# An antibody Fv against a nucleotidyl transferase domain, mutation by mutation

We begin with an antibody Fv whose heavy-chain and light-chain loops sit against a mostly helical patch of its target, a polymerase nucleotidyl transferase domain-containing protein from Rhizobiaceae. Every structure and binding effect here is computed, and nothing is measured.

The target sequence is: MNRERIIAELKEHRSELEAAGAQHLSVFGSVARRENGPDSDLDILVTLAPPVLASGFGYYSALEILTEKIAHITGAKKVDVVAEPLRKAHVRANIEKDRIVAF

The starting design is: VH: EVQLVQSGAEVKKPGSSVKVSCKASGYTSDGFYISWVRQAPGQGLEWMGEISITLDAAYYAQKFQGRVTITADESTSTAYMELSSLRSEDTAVYYCARLVERNKELIYYWGQGTLVTVSS VL: NFMLTQPHSVSESPGKTVTISCTRSSGGKLNKALQWYQQRPGSAPTTVIYRYNQRPSGVPDRFSGSIDSSSNSASLTISGLKTEDEADYYCQSFDLSVAIAVFGGGTKLTVL

Predicted starting complex, target first:
Amino acid sequence: MNRERIIAELKEHRSELEAAGAQHLSVFGSVARRENGPDSDLDILVTLAPPVLASGFGYYSALEILTEKIAHITGAKKVDVVAEPLRKAHVRANIEKDRIVAF
Amino acid sequence: EVQLVQSGAEVKKPGSSVKVSCKASGYTSDGFYISWVRQAPGQGLEWMGEISITLDAAYYAQKFQGRVTITADESTSTAYMELSSLRSEDTAVYYCARLVERNKELIYYWGQGTLVTVSS
Amino acid sequence: NFMLTQPHSVSESPGKTVTISCTRSSGGKLNKALQWYQQRPGSAPTTVIYRYNQRPSGVPDRFSGSIDSSSNSASLTISGLKTEDEADYYCQSFDLSVAIAVFGGGTKLTVL
Repeated sequence: MNRERIIAELKEHRSELEAAGAQHLSVFGSVARRENGPDSDLDILVTLAPPVLASGFGYYSALEILTEKIAHITGAKKVDVVAEPLRKAHVRANIEKDRIVAF
Repeated sequence: EVQLVQSGAEVKKPGSSVKVSCKASGYTSDGFYISWVRQAPGQGLEWMGEISITLDAAYYAQKFQGRVTITADESTSTAYMELSSLRSEDTAVYYCARLVERNKELIYYWGQGTLVTVSS
Repeated sequence: NFMLTQPHSVSESPGKTVTISCTRSSGGKLNKALQWYQQRPGSAPTTVIYRYNQRPSGVPDRFSGSIDSSSNSASLTISGLKTEDEADYYCQSFDLSVAIAVFGGGTKLTVL
């Protein structure tokens, strides 16, 4: 996976991802650091639209739909989608160090 | 297994308030969404509202807006529903239901229910 | 904003198949974020179908769900009916635009 290609693909499909509930979307982890190998996950941080985030079934359904769409858009074998707000401060801090905004 | 235990039955007078608790055990997920649903005698299920513990925010059905407050204490895994200005029409069994995502399943688990009787 | 309409009651004999409908009344399309709950007399509801057609672990495969977009309705189908299936059944969906859960009125299944 190439970081710049992944970001460009996510930007190109912004409208589709927004329709699934993604208000903002970033890449983090090994792909964002350019340290990824062939089996690396694509790690995605999303900000969900407020009505989606307020509904439990909406929240978990949006994560599932976004995971599937991002895998299709990027060709990634494994996609991990994590939604804000993040509960654990050390997790939040680690993600902020690496994150690259797509939109 | 997720288990939800609610506080015991209550008898209330019109105009008073009731606060029902719902304690979860066997927690296996980071996200917490807890719904409150009531059922009047012989009637169907009626959604009252839901709290996102992650957002520390609650959303309510329009019918209950201004009378219901849903809160949670993450440290004790307990949610609360308080209904004020009680009327005889509020006589119902009150259920909490917790949304659990586990093994690609997304399922509400329900508490045993709390009977609240509003007697004139 | 929308209503989910279910038949008030259905009945069928043991061993037969029953279908319970759940129809969205207006405007928007019924989405796949739809659940079915079983409530036996005196008991709390339990989930028998989530995400319109998925069975939780432990729910028999004789329970199935579907959505028909042309009629804007969902269906719960129970085959090989058993007397233990006698219960009230509720569908539930979401209006994601305003974060509101919507329940159907419920269907009483009698197994004769």

Numbering runs sequentially along each chain. Heavy-chain Tyr33 lies along target Ala54 to Gly56 and reaches target Tyr59 and Tyr60. Heavy-chain Leu99 meets target Gly56, Phe57 and Tyr60, while the light chain gathers around that same Phe57 and forms a salt bridge with target Glu64.

We compare each trial with the best design so far, which we call the reference.

## Trial 1: heavy-chain Y33L

Heavy-chain Y33L underperforms in silico. In CDR-H1, the tyrosine covers target Ala54 to Gly56, Tyr59 and Tyr60, and hydrogen-bonds to the backbone of target Leu53. The variant cannot be placed reliably, but leucine plausibly lacks the broad, flat surface to cover this stretch.

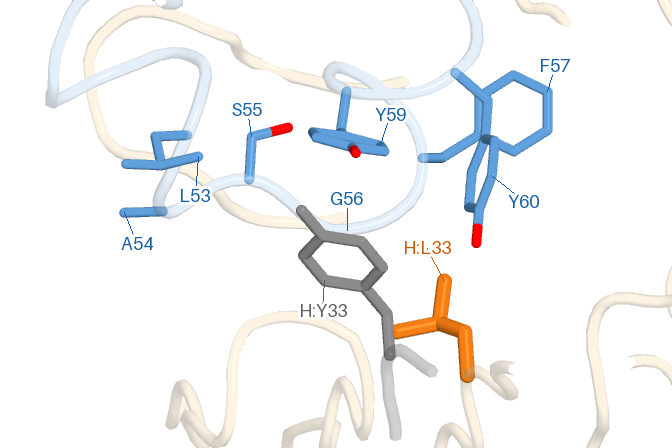
Heavy-chain Y33L, with the old side chain gray, the new one orange, and target residues including Leu53, Gly56 and Tyr60 blue. Throughout, dashed lines are the polar contacts of just the one model drawn; the text goes by what most predictions agree on, which may be fewer bonds.

## Trial 2: heavy-chain E50R

With heavy-chain E50R, we expect a weaker binder. This CDR-H2 glutamate hydrogen-bonds to the backbone of target Gly56, in a loop between helices. Arginine is longer and replaces an acceptor with donors, which may suit the spot poorly, although we have no dependable structure to check.

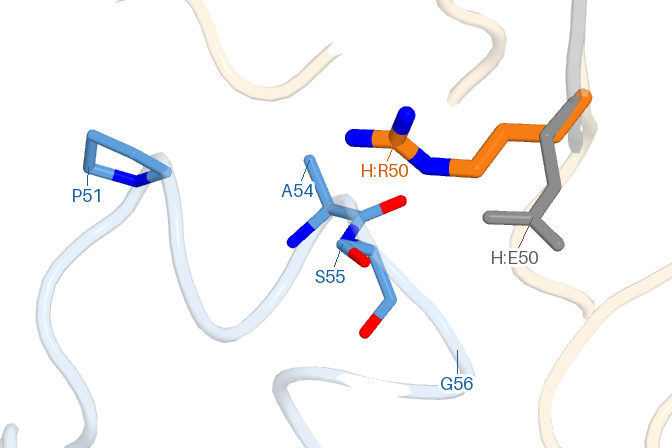
Heavy-chain E50R, laid onto the earlier design's pose, beside target Pro51 and Ala54 to Gly56.

## Trial 3: light-chain F94Y

Light-chain F94Y leaves predicted binding about the same. The CDR-L3 phenylalanine rests against target Phe57, whereas tyrosine meets target Ser55 and Gly58. That looks like an even trade, and we keep phenylalanine.

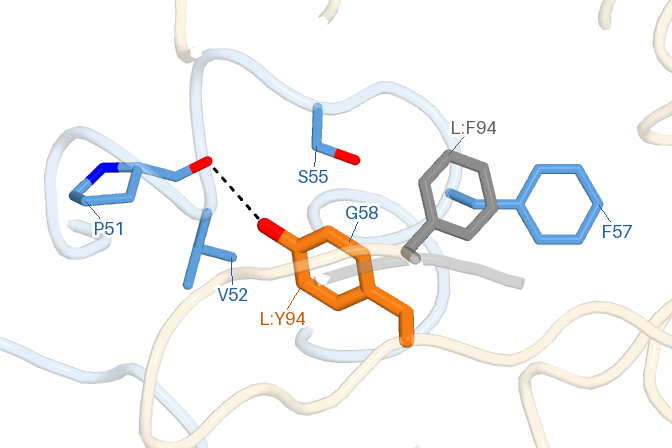
Light-chain F94Y near target Ser55, Phe57 and Gly58.

## Trial 4: light-chain F94L

Light-chain F94L also matches the reference in silico. Leucine keeps the contact with target Phe57, suggesting that hydrophobic surface is enough here without a ring. The reference stays.

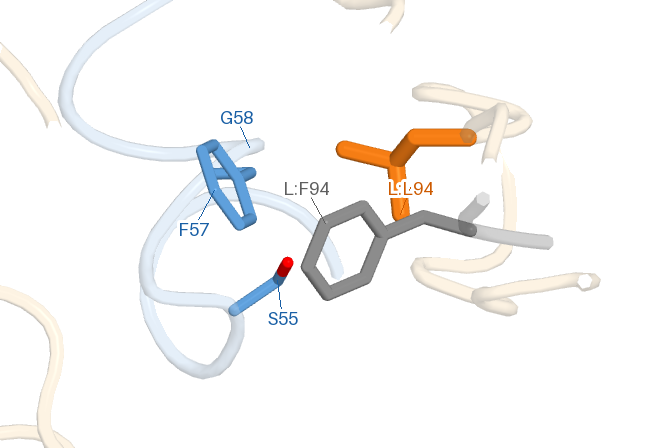
Light-chain F94L with target Ser55, Phe57 and Gly58.

## Trial 5: heavy-chain Y33I

The modelled interface deteriorates with heavy-chain Y33I. Where this variant sits is uncertain. Like leucine, isoleucine offers neither a ring to lay over target Ala54 to Gly56 nor a hydroxyl for target Leu53, so hydrophobicity alone seems insufficient.

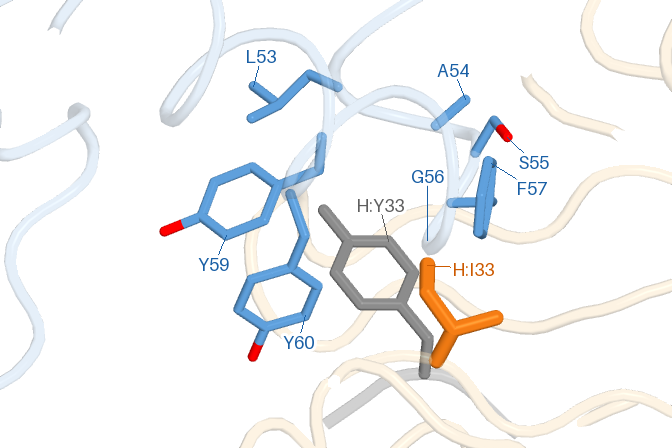
Heavy-chain Y33I, laid onto the earlier design's pose, near target Leu53 to Phe57, Tyr59 and Tyr60.

## Trial 6: heavy-chain Y33F and L99I

Together, heavy-chain Y33F and L99I make little computed difference. Phenylalanine still covers target Ala54 to Gly56, but gives up the hydrogen bond and both target tyrosines. In CDR-H3, isoleucine keeps target Gly56 and Tyr60 while losing Phe57. We do not carry the pair forward, but it suggests that the ring at heavy-chain position 33 matters more than the hydroxyl.

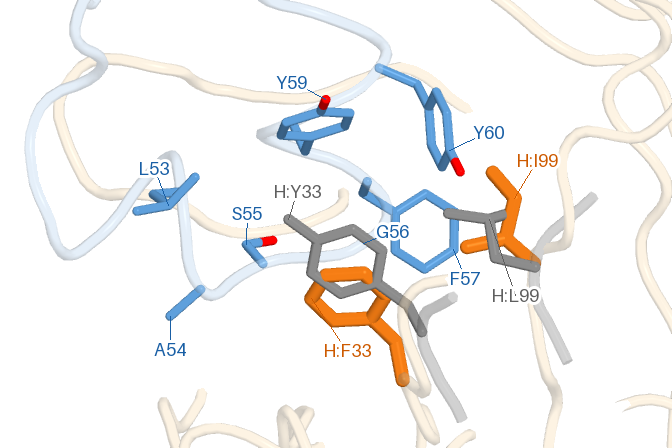
Heavy-chain Y33F and L99I with target Leu53 to Phe57, Tyr59 and Tyr60.

## Trial 7: heavy-chain S52K and L55Y

The variant with heavy-chain S52K and L55Y is expected to be a weaker binder. In the reference's CDR-H2, Ser52 has no lasting target contact, and Leu55 touches target Leu53 and Pro85. Both replacements add bulk and might crowd the loop, but the variant's placement is unresolved and we cannot blame either alone.

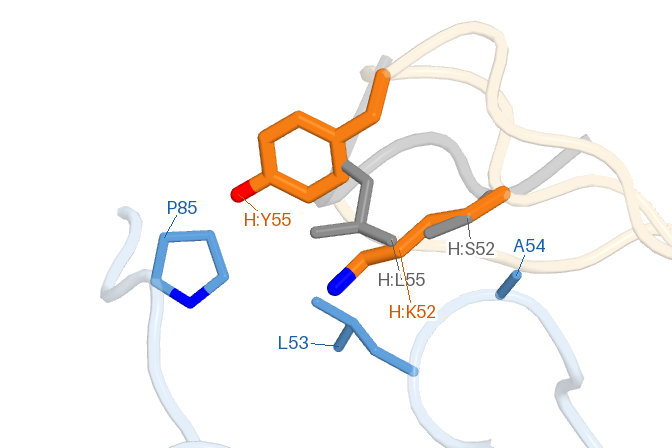
Heavy-chain S52K and L55Y near target Leu53, Ala54 and Pro85.

## Trial 8: light-chain R51L

With light-chain R51L, the modelled interface holds steady. This CDR-L2 position gives up its salt bridge to target Glu64 and touches target Phe57 instead. Hydrophobic contact may offset the lost charge pair. Arginine stays in the reference.

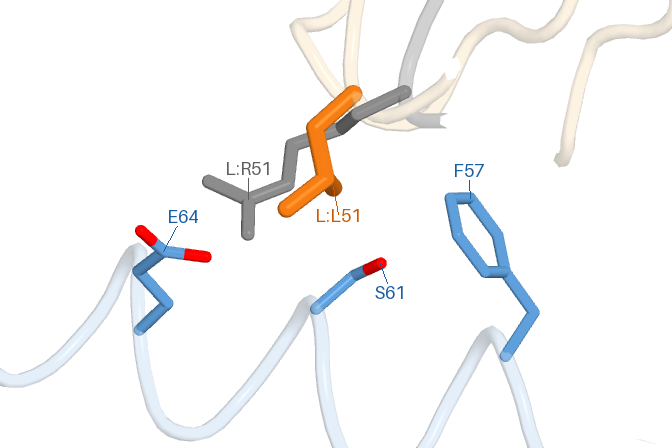
Light-chain R51L beside target Phe57, Ser61 and Glu64.

## Trial 9: heavy-chain L99N

Heavy-chain L99N underperforms the reference in silico. Leucine nestles against target Gly56, Phe57 and Tyr60, a largely nonpolar surface. No trustworthy arrangement emerges for asparagine, whose polar amide would probably pay a price for shedding water there.

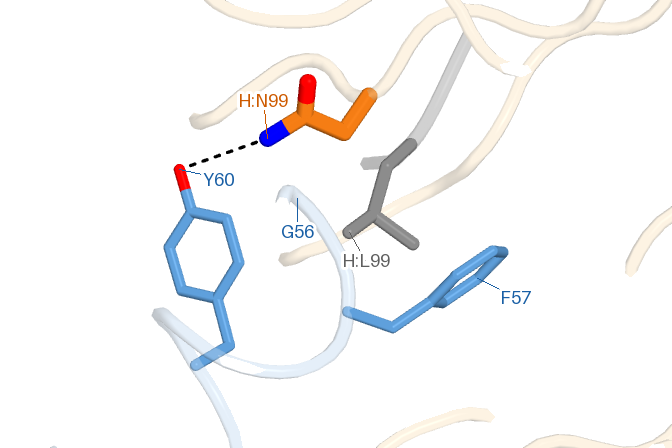
Heavy-chain L99N with target Gly56, Phe57 and Tyr60.

## Trial 10: heavy-chain L55R and L106F

Heavy-chain L55R with L106F comes out about level in silico. Arginine retains target Leu53 but loses Pro85, while the CDR-H3 phenylalanine keeps target Tyr60 and adds Tyr59. Elsewhere, heavy-chain Asp30 reaches target Arg87, and light-chain Leu96 reaches target Ile65. So extra contacts need not mean better predicted binding, and the starting design remains our reference.

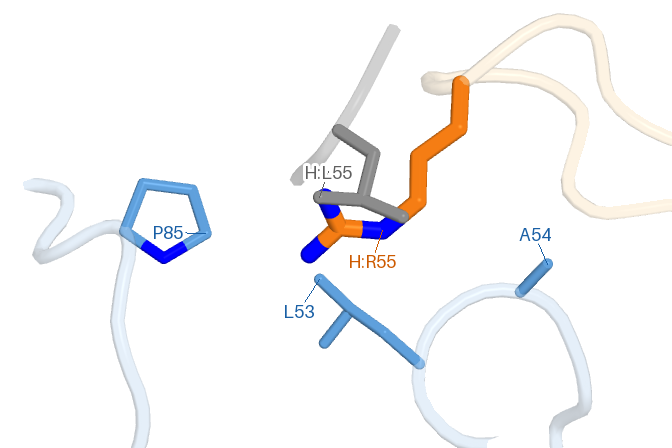
Heavy-chain L55R near target Leu53, Ala54 and Pro85.

## Trial 11: heavy-chain E50Y

The modelled interface improves with heavy-chain E50Y. Where glutamate bonds to the backbone of target Gly56, tyrosine bonds to that of target Pro51 and lies against Ala54 and Ser55. Heavy-chain Tyr33 meanwhile loses its bond to target Leu53 and its contact with target Tyr59.

A ring tipped with a hydroxyl can pack and hydrogen-bond at once, which plausibly serves this patch better than either charged residue. This variant becomes the reference.

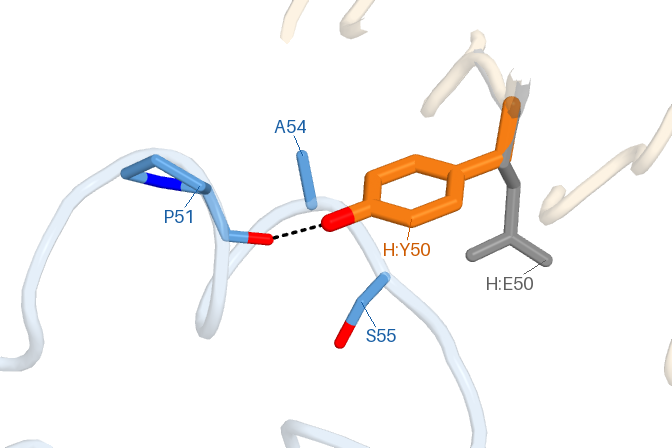
Heavy-chain E50Y, with the old binder laid onto the new pose, near target Pro51, Ala54 and Ser55.

## Trial 12: heavy-chain Y33F

Heavy-chain Y33F is expected to bind about as well as the new reference. The ring keeps target Ala54 and Gly56, exchanging Ser55 for Tyr59 and Tyr60. Nearby, heavy-chain Leu55 gains target Tyr59, heavy-chain Ala57 gains target Leu53 and Ala54, and heavy-chain Tyr59 loses that alanine. With the mutation isolated, the hydroxyl again looks dispensable, though we keep tyrosine.

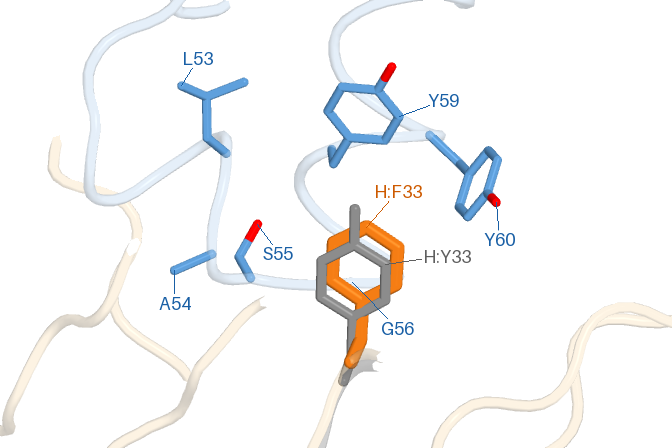
Heavy-chain Y33F beside target Leu53 to Gly56, Tyr59 and Tyr60.

## Trial 13: heavy-chain L99W

We expect a weaker binder from heavy-chain L99W. Leucine fits against target Gly56, Phe57 and Tyr60, and tryptophan may simply be too large for that space. This remains an inference, because the variant settles into no clear position.

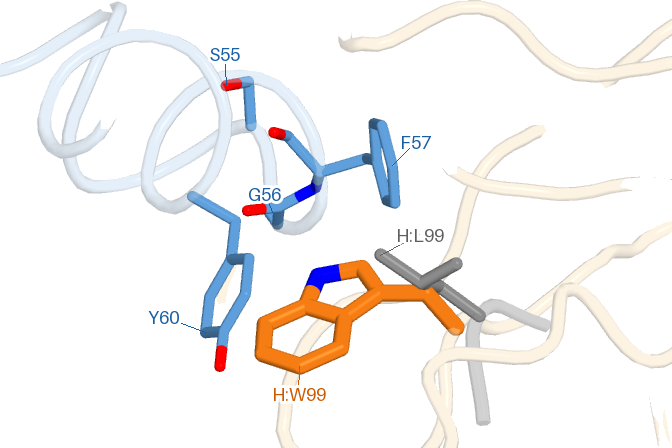
Heavy-chain L99W near target Ser55, Gly56, Phe57 and Tyr60.

## Trial 14: light-chain A33L

With light-chain A33L, the modelled interface deteriorates sharply. In the reference, this CDR-L1 alanine only grazes target Ser61, so lost contact hardly explains the drop. Leucine's branched side chain may fit badly, but we lack a reliable structure to show it.

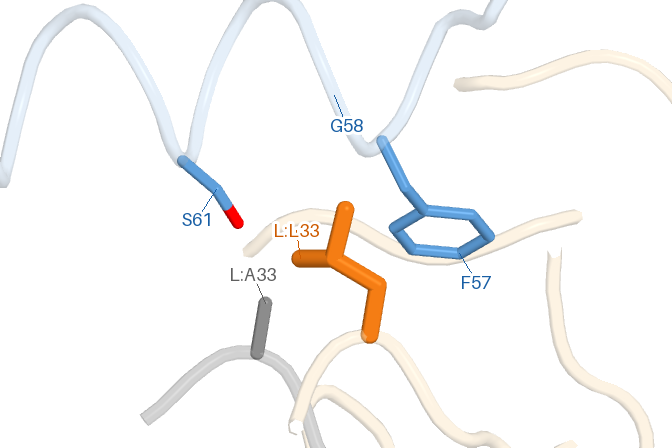
Light-chain A33L with target Phe57, Gly58 and Ser61.

## Trial 15: heavy-chain G31R

Heavy-chain G31R outperforms the reference in silico. Glycine makes no consistent contact from this CDR-H1 position, whereas arginine lies against target Tyr59 and hydrogen-bonds to it. Its length and polar tip apparently put an idle position to use. We carry it forward with heavy-chain Tyr50.

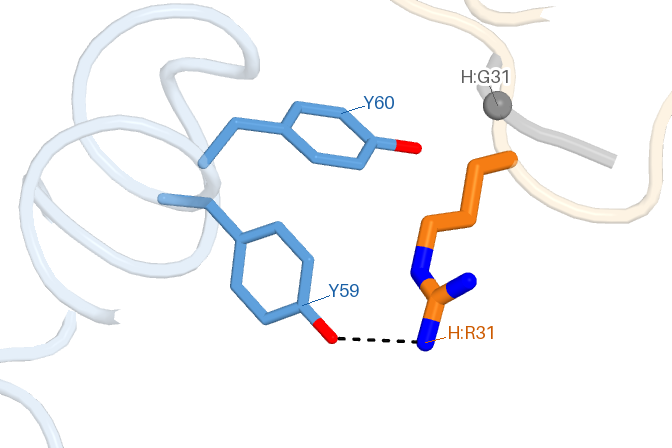
Heavy-chain G31R beside target Tyr59 and Tyr60.

## Trial 16: heavy-chain Y50E

Heavy-chain Y50E, a return to the starting residue, underperforms in silico. Glutamate hydrogen-bonds to target Ser55 and the Gly56 backbone, heavy-chain Tyr33 regains its bond to target Leu53, and light-chain Arg51 touches target Glu64.

Against that, the tyrosine's bond to target Pro51 and its contact with Ala54 disappear. Heavy-chain Tyr59 also loses target Pro50, and light-chain Ala33 loses target Phe57. The added hydrogen bonds seem not to repay the lost packing, so tyrosine stays.

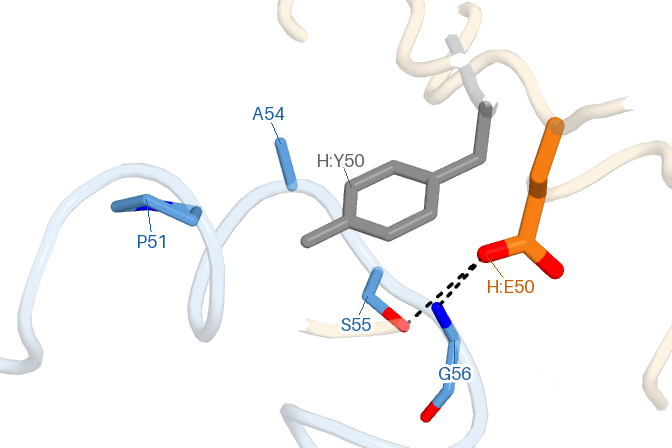
Heavy-chain Y50E near target Pro51 and Ala54 to Gly56.

## Trial 17: light-chain A33M and L34I

Light-chain A33M with L34I is expected to give a stronger binder. Methionine keeps the contacts alanine now has with target Phe57 and Ser61, and extends to Glu64, which light-chain Arg51 also gains. Light-chain Leu34 only brushes target Phe57, and isoleucine has no persistent contact.

Flexible, unbranched methionine may fit where leucine at light-chain position 33 does not, or the isoleucine may help by adjusting the loop. We cannot separate them, and both enter the reference.

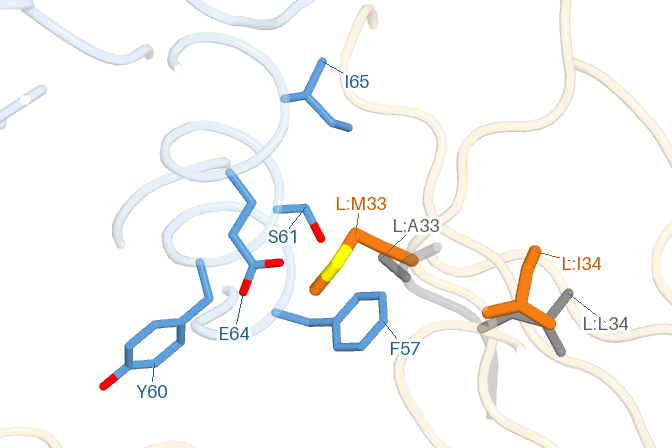
Light-chain A33M and L34I with target Phe57, Tyr60, Ser61, Glu64 and Ile65.

## Trial 18: heavy-chain L99W

On this reference, heavy-chain L99W underperforms by a wide margin in silico. Tryptophan keeps target Gly56 and Tyr60 but loses Phe57. Its neighbours suffer too: heavy-chain Glu101 loses target Tyr60, and heavy-chain Leu106 loses target Phe57. Gains elsewhere, at target Leu53, Ala54 and Ile65, do not compensate. The bulky ring appears to disturb how CDR-H3 sits, and we keep leucine.

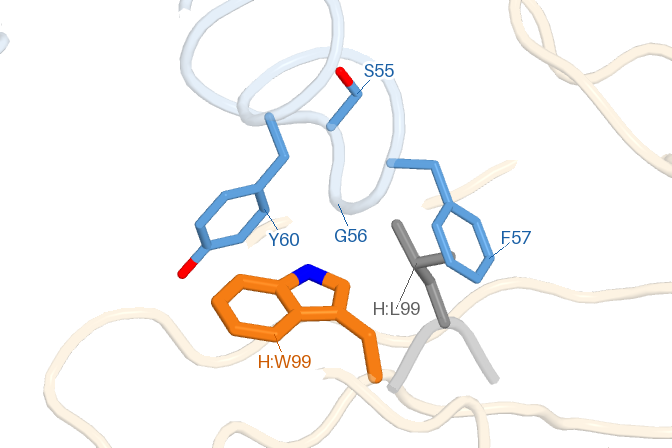
Heavy-chain L99W beside target Ser55, Gly56, Phe57 and Tyr60.

## Heavy-chain G31R and E50Y with light-chain A33M and L34I

Our best design overall is the one from trial 17. It far outperforms the start in silico, and its interface is predicted with moderate confidence.

Its sequence is: VH: EVQLVQSGAEVKKPGSSVKVSCKASGYTSDRFYISWVRQAPGQGLEWMGYISITLDAAYYAQKFQGRVTITADESTSTAYMELSSLRSEDTAVYYCARLVERNKELIYYWGQGTLVTVSS VL: NFMLTQPHSVSESPGKTVTISCTRSSGGKLNKMIQWYQQRPGSAPTTVIYRYNQRPSGVPDRFSGSIDSSSNSASLTISGLKTEDEADYYCQSFDLSVAIAVFGGGTKLTVL

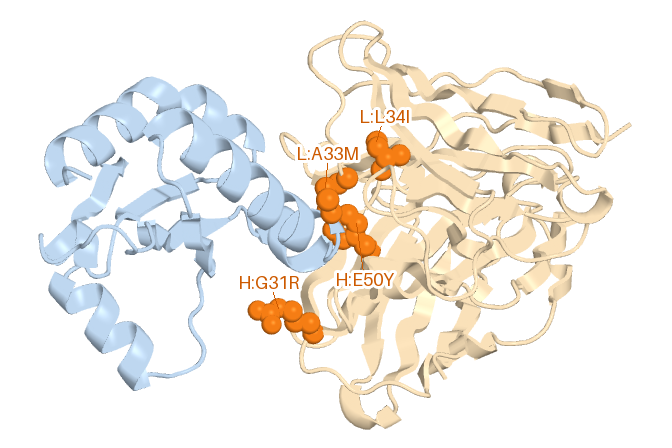
The whole final complex, with the target pale blue, the binder pale orange, and side chains that differ from the start as orange spheres.

So what does this target want? The predictions favor a binder that covers target Pro51 to Gly56 and closes around the aromatic side chains of target Phe57, Tyr59 and Tyr60. On the heavy chain, that means an aromatic ring at 33, tyrosine at 50, a medium-sized aliphatic residue at 99, and arginine at 31 to reach target Tyr59.

On the light chain, they favor Met33 together with Ile34, with the methionine lying along the target helix from Phe57 to Glu64. Light-chain positions 51 and 94 are more forgiving: both accept leucine, and 94 also accepts tyrosine.

They count against leucine or isoleucine at heavy-chain 33, glutamate or arginine at heavy-chain 50, asparagine or tryptophan at heavy-chain 99, the heavy-chain S52K and L55Y pair, and leucine at light-chain 33. Throughout, the predictions favor side chains shaped to this surface over added bulk or added hydrogen bonds alone.